Mutations in a nanobody designed against a Winkia protein

The target was a protein from Winkia annotated as containing a putative pyridoxamine 5'-phosphate oxidase domain; the sequence used may cover only one domain.

Target sequence: MSIPVPFTSLAQVLKNYNSATLITLREGGFAKVMTVDPILKGGKILVANPRQSIKQNVAANNHVTLLWQPLQRHGWTLIVDGYGTIVADLLEIQMHSGMLHRPRAHGDGPAATVY

Starting nanobody (VHH): QVQLVESGGGLVQPGGRLRLSCAASGFTFSDLYMQWYRQSPGTERELVAAIDGEEGNTDYGDSVKGRFTISRDNAKTTVYLEMNSLKPEDTATYYCSAFAQGRFYWGRGTQVTVSS

The two are predicted to dock like this:
């Protein structure tokens, strides 16, 4: 089950989540995956103090994904694809798309509301 | 021009049945994410049912699970809500919604009243 999440709903949806996983693309290798605590500001998603490897990945390919795992058993995973830009010590992410995802086997978990 | 039009609401006795329809027009996307919400006066909107565009997976609000069924007919660009075993607490305005062009679109709603 996939539920689309527009940016305007993101602040409300995020009340049910904690830290995110940031995924950036390495050239010729595996993805770089790390825990971050993003905030919403100015119509963008901000990650403070990105490591040099994240800056390098974003400079080579600006496609990034943020993933928040559910806090409740069989809850919804929030997945946000976006475009990253490095500005001083910030990774700024412009959201491209968002969704809540849950496999059918997790259908006994809590419902989600997005509007 | 994008439009969602709900129909099939009305007055029904407890234990009764209704079928709501939501006709979509002006959408260029045949496999839209579609949902039903309901609202009673003085309450927040409550999810009733949803159907996704990928595999037609469905989800339901806890209070209607097992009693209500969402379905779609892509040829008619219509979503249905089959409501069985209706209860007085199901009394509400029922709204159809679709996600397209980066946002949710909403219908004007149809009234369902469950009363003796």
């Amino acid at each position: 089950m996939s539920i689309p999440v527009p940016f305007t709903s993101l602040a409300q949806v995020l009340k049910n989540y904690n830290s995110a996983t940031l995924i950036t693309l390495r050239e010729g290798g595996f993805a770089k995956v790390m825990t971050v605590d993003p905030i919403l500001k100015g119509g963008k998603i901000l990650v403070a103090n990105p490591r040099q490897s994240i800056k390098q990945n974003v400079a080579a390919n600006n496609h990034v994904t943020l993933l928040w795992q559910p806090l409740q058993r069989h809850g919804w995973t929030l997945i946000v694809d976006g475009y990253g830009t490095i500005v001083a010590d910030l990774l700024e992410i412009q959201m491209h798309s968002g969704m809540l995802h849950r496999p059918r086997a997790h259908g006994d978990g809590p419902a989600a509301t997005v509007y | 021009q994008v439009q969602l039009v709900e129909s099939g609401g009305g007055l029904v006795q407890p234990g009764g049945r209704l079928r709501l329809s939501c006709a979509a027009s002006g959408f260029t996307f045949s496999d839209l994410y579609m949902q039903w919400y309901r609202q009673s006066p003085g309450t927040e909107r409550e999810l009733v049912a949803a159907i996704d565009g990928e595999e037609g997976n469905t989800d339901y609000g806890d209070s209607v699970k097992g009693r209500f069924t969402i379905s779609r007919d892509n040829a008619k660009t219509t979503v249905y809500l089959e409501m069985n075993s209706l209860k007085p607490e199901d009394t509400a305005t029922y709204y159809c919604s679709a996600f397209a062009q980066g946002r949710f679109y909403w219908g004007r709603g149809t009234q369902v009243t469950v009363s003796s």

The site joined the target's N-terminal strand (M1 to P4) and adjoining P6 with W76, R102 and the C-terminal loop ending in V114 and Y115. The nanobody approached it with all three CDRs and part of its framework. Numbering is sequential along each chain, not by an antibody scheme. All structures and outcomes came from prediction rather than measurement, and real binding may differ.

Every mutation was in the binder. Each trial was built on and compared with the incumbent, the best design up to that point, which stayed in place unless a replacement is stated.

Trial 1. F99I, in CDR3, greatly decreased predicted affinity. The phenylalanine had rested against target P4 and P6, whereas the variant could not be placed reliably on the target. Aromatic faces pack well against proline rings, and the smaller, branched isoleucine probably could not supply that surface.

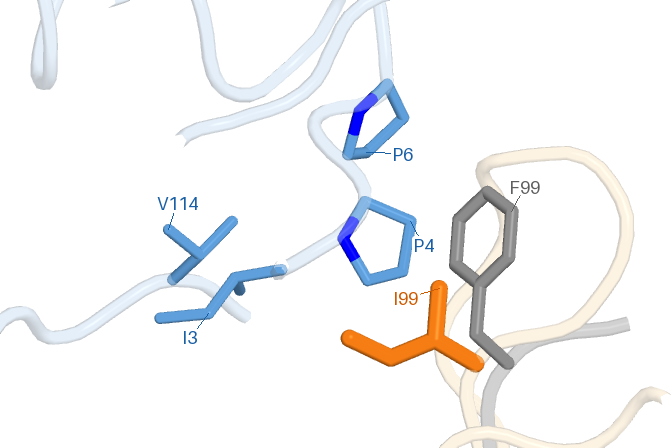
F99I overlaid on the earlier pose near target I3, P4, P6 and V114, with the old side chain gray, the new one orange and target residues blue. Here and below, any dashes link polar atoms that lie close in one sampled model; only those that persist from model to model count as bonds in the text.

Trial 2. Y33V and Q35M in CDR1, with N57L in CDR2, underperformed in silico. Binder Y33 had covered target M1, I3 and P4, Q35 had hydrogen-bonded to the target's V114 backbone, and N57 had touched target M1. The variant's pose was uncertain. Losing the ring or the hydrogen bond might have mattered, but the mutations were not separated.

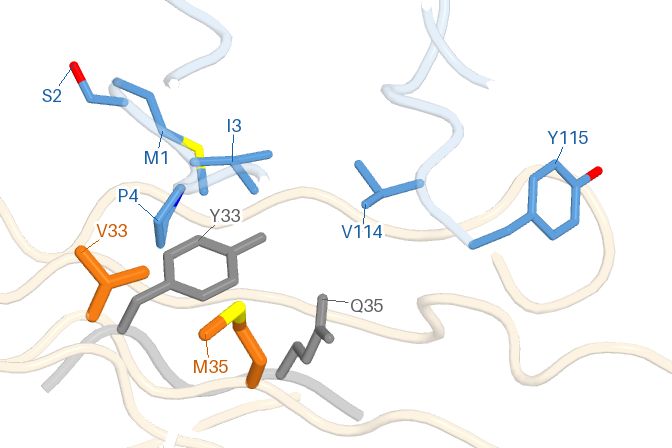
Y33V and Q35M with target M1 to P4, V114 and Y115.

Trial 3. F104I, in CDR3, was predicted to destabilize the complex severely. The ring had lain against target P6, V114 and Y115, bridging the two ends of that chain. No dependable pose emerged with isoleucine, suggesting that hydrophobicity alone could not replace the ring's size and shape.

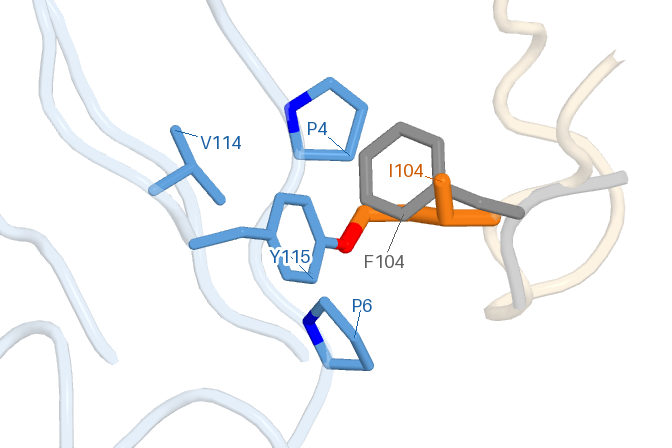
F104I with target P4, P6, V114 and Y115.

Trial 4. R103F, in CDR3, was expected to hurt badly. The arginine had made no consistent contact with the target, yet the variant lacked a reliable pose. The contacts did not explain this result.

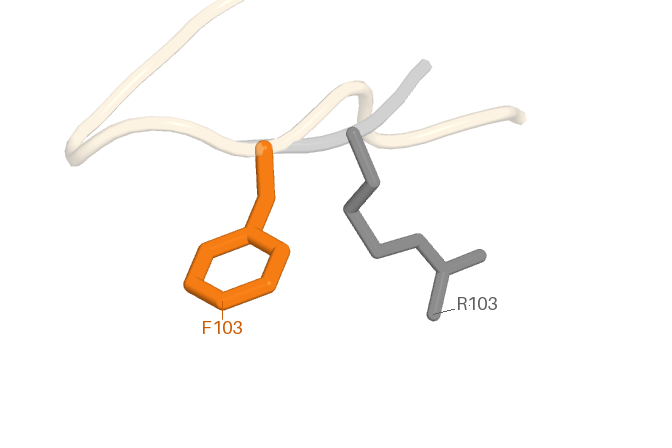
R103F, with no target residue near enough to be drawn.

Trial 5. With D59V in CDR2, predicted affinity decreased sharply. The aspartate had packed against target M1 and W76 and formed a salt bridge with target R102. Valine cannot pair with arginine, which may be why the variant had no well-defined placement.

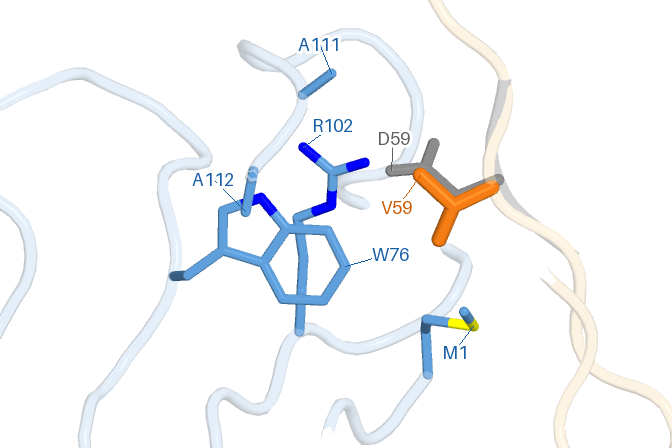
D59V overlaid on the earlier pose near target M1, W76, R102, A111 and A112.

Trial 6. N57D, in CDR2, outperformed the starting design in silico and became the incumbent. Aspartate kept the asparagine's contact with target M1 and added a salt bridge to target R104, a new charge pair at almost unchanged size that plausibly explained the gain. The pose also shifted. Binder Y33 exchanged target I3 for S2 and M99, Q35 reached target P4, and framework Y37 lost its contact with target T113 and its hydrogen bond to the V114 backbone.

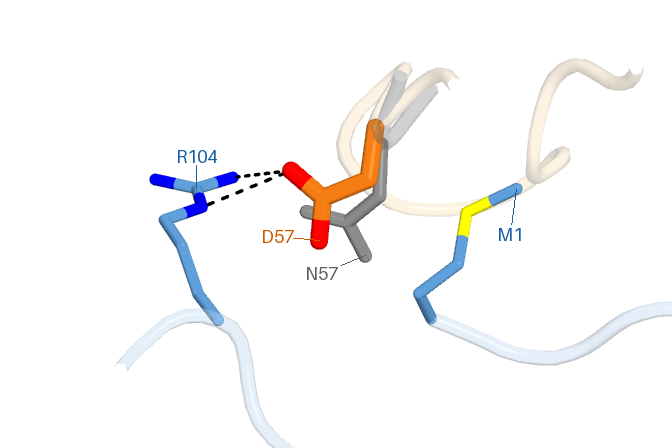
N57D with target M1 and R104.

Trial 7. Y33F in CDR1, with G53P and E55S in CDR2, produced a large increase in predicted affinity, and all three were carried into the new incumbent. Phenylalanine retained the tyrosine's packing against target S2, P4 and M99 without its hydroxyl. Position 53 made no lasting target contact before or after, although proline may have stiffened the loop. Serine gave up the glutamate's salt bridge and only grazed target R104, while binder D59 gained contact with target M1. No mutation could be credited individually.

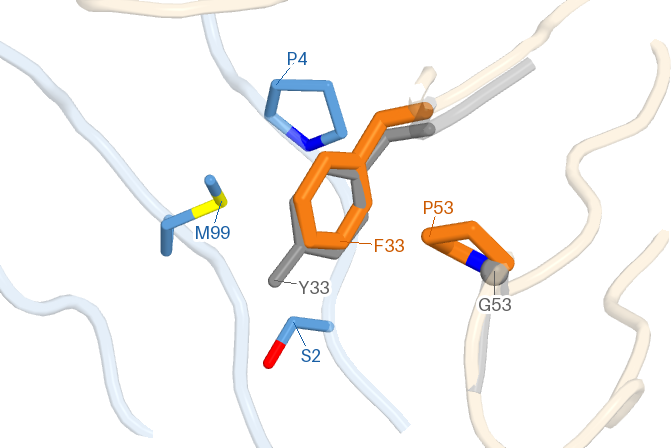
Y33F and G53P with target S2, P4 and M99.

Trial 8. S55D, in CDR2, underperformed by a wide margin in silico. Aspartate turned a glancing contact with target R104 into a salt bridge, but binder E46 lost contact with target Y115, and D59 with target M1. With binder D57 already paired to that arginine, another nearby acid may have disturbed the fit more than it contributed.

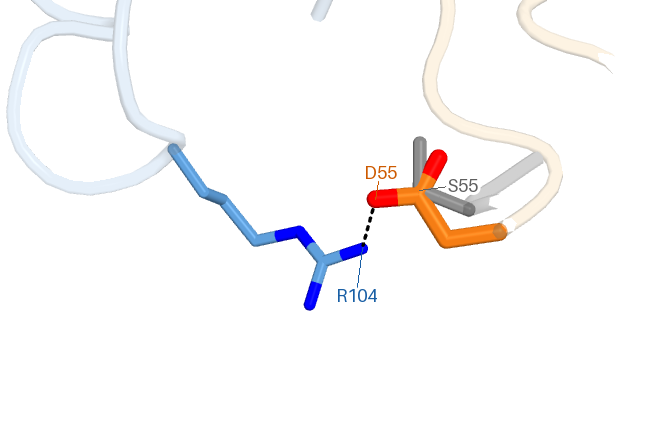
S55D with target R104.

Trial 9. F33T, S55T and F99M, one in each CDR, were together expected to hurt considerably. Binder T33 hydrogen-bonded to the target's S2 backbone and kept contact with P4, and the backbone of T55 hydrogen-bonded to target R104. However, positions 33 and 99 both lost target M99, and position 99 retained only P4 and S97. The new hydrogen bonds apparently did not make up for removing the rings.

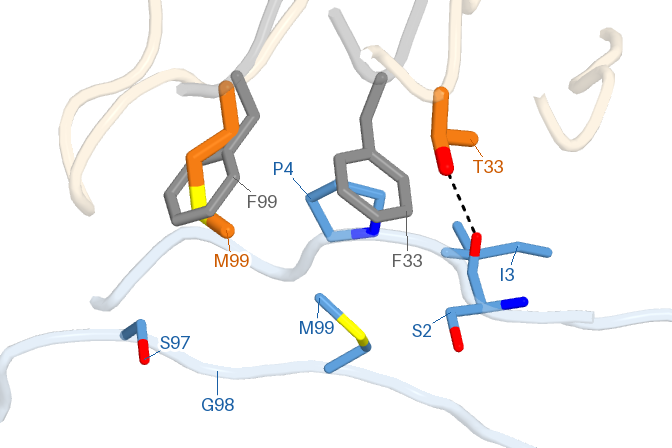
F99M and F33T with target S2 to P4 and S97 to M99.

Trial 10. D57I and T58Y in CDR2, with F104W in CDR3, were predicted to destabilize the complex markedly. Binder D57 had paired with target R104, T58 had skimmed target M1, and binder F104 by now lay along target P4, V5 and P6. The new pose was unresolved, so the lost charge could not be distinguished from possible crowding by the larger rings.

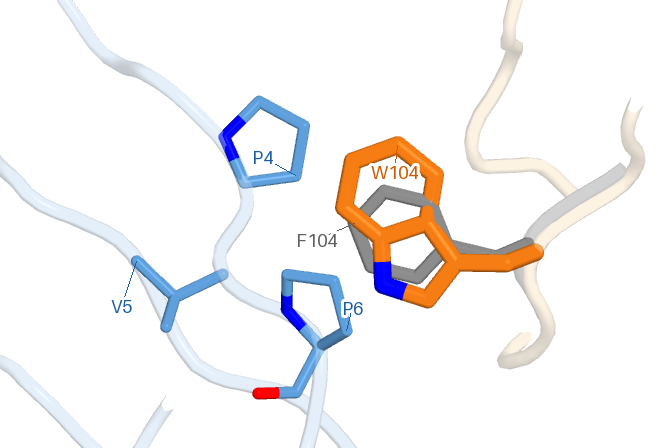
F104W overlaid on the earlier pose near target P4, V5 and P6.

Trial 11. A50Y and D59I in CDR2, with F99I in CDR3, decreased predicted affinity steeply and left no trustworthy pose. Binder A50 had fitted against target I3, perhaps with little room for tyrosine. Binder D59 had touched target M1, I3 and W76, paired with R102 and hydrogen-bonded to the A112 backbone; isoleucine could make neither polar interaction. F99I had already fared poorly alone in the starting design.

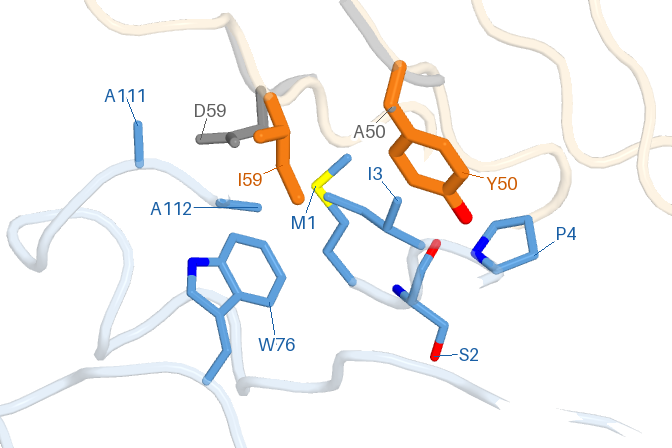
D59I and A50Y overlaid on the earlier pose near target M1 to P4, W76, A111 and A112.

Trial 12. D52E, D57Y and T58V, all in CDR2, substantially underperformed in silico. Binder E52 preserved the contact with target M1 and the hydrogen bond to the S2 backbone, and position 58 remained marginal. Binder Y57 lay against target R104 but lost both the salt bridge and target M1, while D59 lost target I3. The change at 57 was the likeliest cause, though it was not isolated.

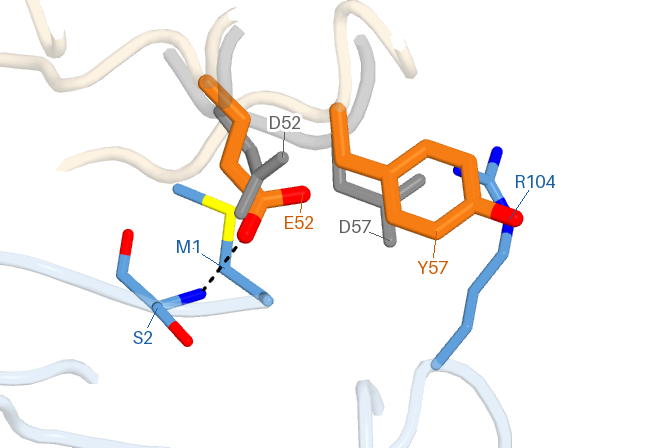
D52E and D57Y with target M1, S2 and R104.

Trial 13. F33Y, I51F and F104V, one in each CDR, were expected to hurt greatly. Position 33 kept its partners, and position 51 still only brushed target M1. Binder V104 retained target P6 but lost P4 and V5. Elsewhere, binder Q35 lost target P4, E46 lost target Y115, and L47 lost its backbone hydrogen bond with target V114. Shrinking residue 104 may have loosened this side of the interface.

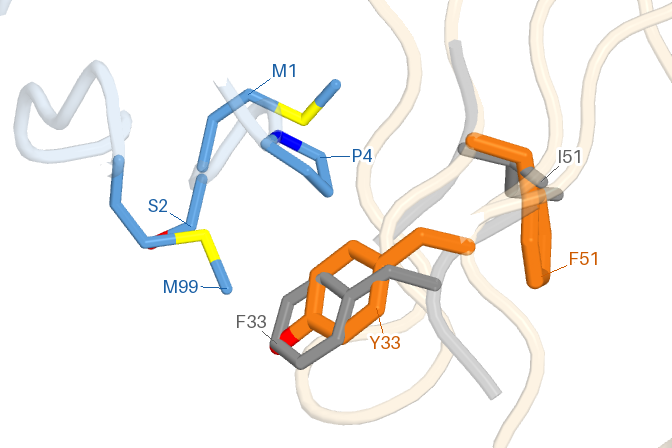
F33Y and I51F with target M1, S2, P4 and M99.

Trial 14. F104L, in CDR3, caused a large decrease in predicted affinity. Leucine still reached target P4 and P6 but not V5, and binder E46 lost target Y115. As with isoleucine, an aliphatic side chain seemed a poor substitute for the flat ring along this proline-rich stretch.

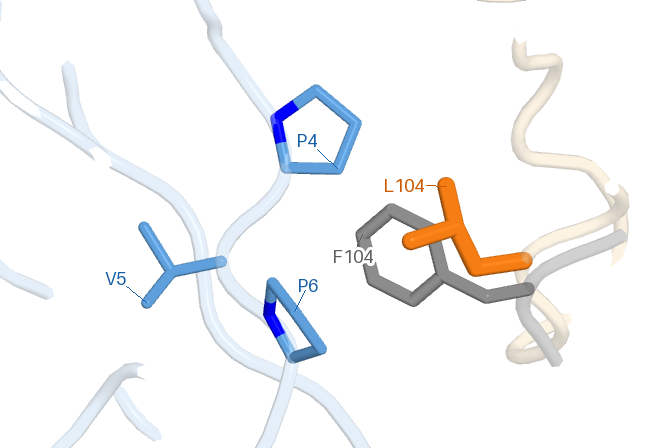
F104L with target P4, V5 and P6.

Trial 15. F33L, D59W and F104I, one in each CDR, were predicted to destabilize the complex strongly. They removed both rings flanking target P4 and the acid paired with target R102, and the variant could not be positioned with certainty. The result agreed with the earlier single mutations at 59 and 104 but said little about leucine at 33.

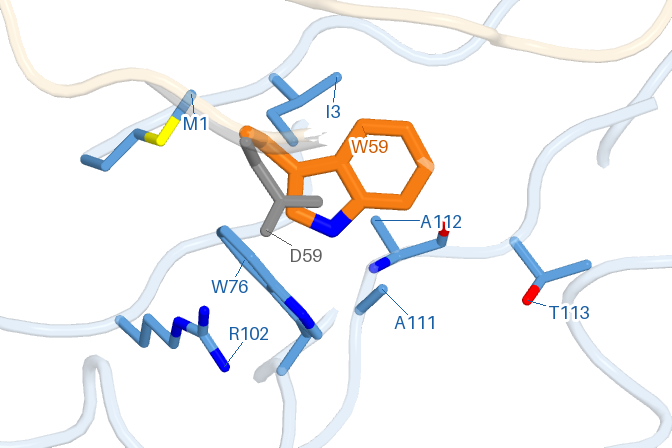
D59W overlaid on the earlier pose near target M1, I3, W76, R102 and A111 to T113.

Trial 16. With A50P, S55R and D57E in CDR2, predicted affinity decreased greatly. Binder P50 added target M1 to its contact with I3, and E57 kept the salt bridge to target R104 but lost M1. Binder R55 brought a positive charge close to that same arginine. Binder D52 also lost its hydrogen bond to target S2, while Q35 and D59 lost target P4 and I3, respectively. Repulsion and a distorted CDR2 were both plausible causes.

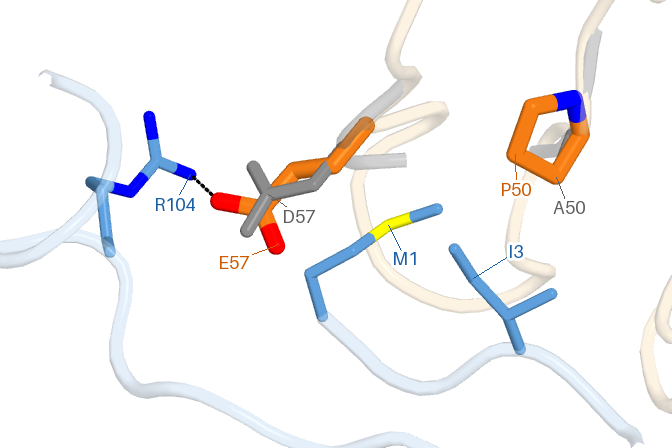
D57E and A50P with target M1, I3 and R104.

Trial 17. F33W, A50E and G102H, one in each CDR, heavily underperformed in silico. Binder F33 had packed against target S2, P4 and M99, A50 against target I3, and G102 had just reached target H96. No clear pose was obtained. Each replacement was bulkier, and glutamate introduced charge where alanine had met a nonpolar partner, so crowding or charge burial may have contributed.

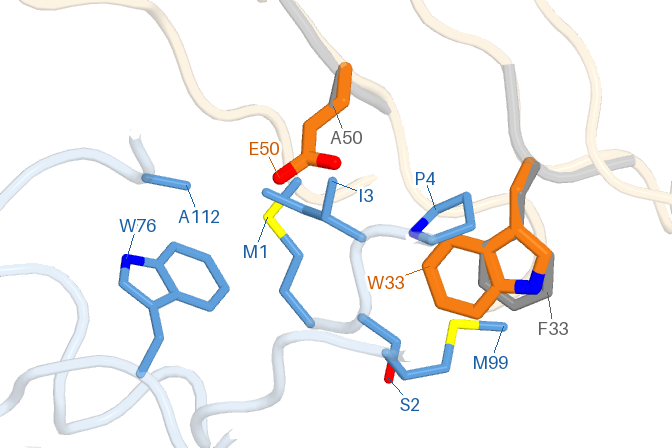
F33W and A50E overlaid on the earlier pose near target M1 to P4, W76, M99 and A112.

Trial 18. T58G, in CDR2, was expected to hurt severely. Position 58 made only faint contact with target M1 in either form, but its neighbors D57 and D59 both lost their packing against that methionine. Glycine's flexibility may have weakened the support that held these acids in place.

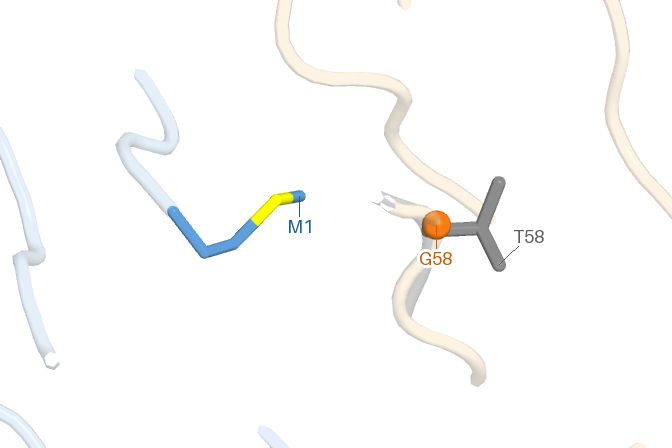
T58G with target M1.

The best design overall came from trial 7 and carried Y33F, G53P, E55S and N57D. It far outperformed the starting nanobody in silico, and its interface was predicted with confidence.

Final nanobody: QVQLVESGGGLVQPGGRLRLSCAASGFTFSDLFMQWYRQSPGTERELVAAIDPESGDTDYGDSVKGRFTISRDNAKTTVYLEMNSLKPEDTATYYCSAFAQGRFYWGRGTQVTVSS

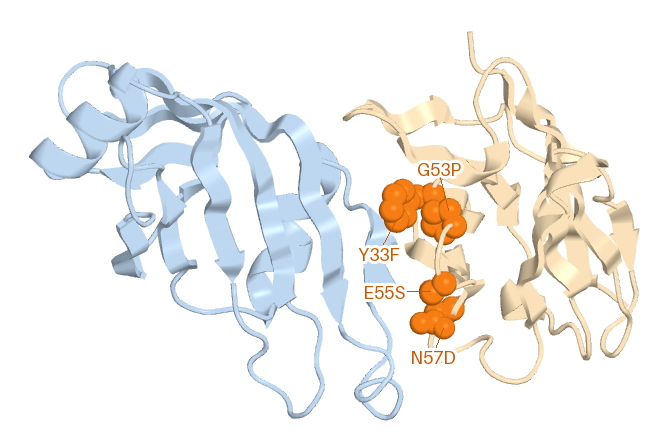
The final complex, with the target pale blue, the binder pale orange and side chains differing from the start as orange spheres.

The predictions favored a binder that surrounded the target's N-terminal strand with aromatic rings and small acids. Binder F33, F99 and F104 converged on target P4, with the first two also reaching target M99 and the last extending to V5 and P6. Single mutations supported phenylalanine over aliphatic residues at 99 and 104; the evidence at 33 came only from combinations. In CDR2, the favored arrangement paired D57 with target R104 and D59 with target R102, while D52 hydrogen-bonded to the S2 backbone and all three touched M1. A small A50 met target I3, and framework Y37, E44, E46 and L47 held the target's V114 and Y115.

The predictions disfavored removing either salt-bridging aspartate, placing a charge at 55 in place of serine, introducing glycine at 58, and replacing binder R103 with phenylalanine. Larger residues at 50 appeared only in unfavorable combinations. An added salt bridge or hydrogen bond was not expected to help when existing packing was lost along with it.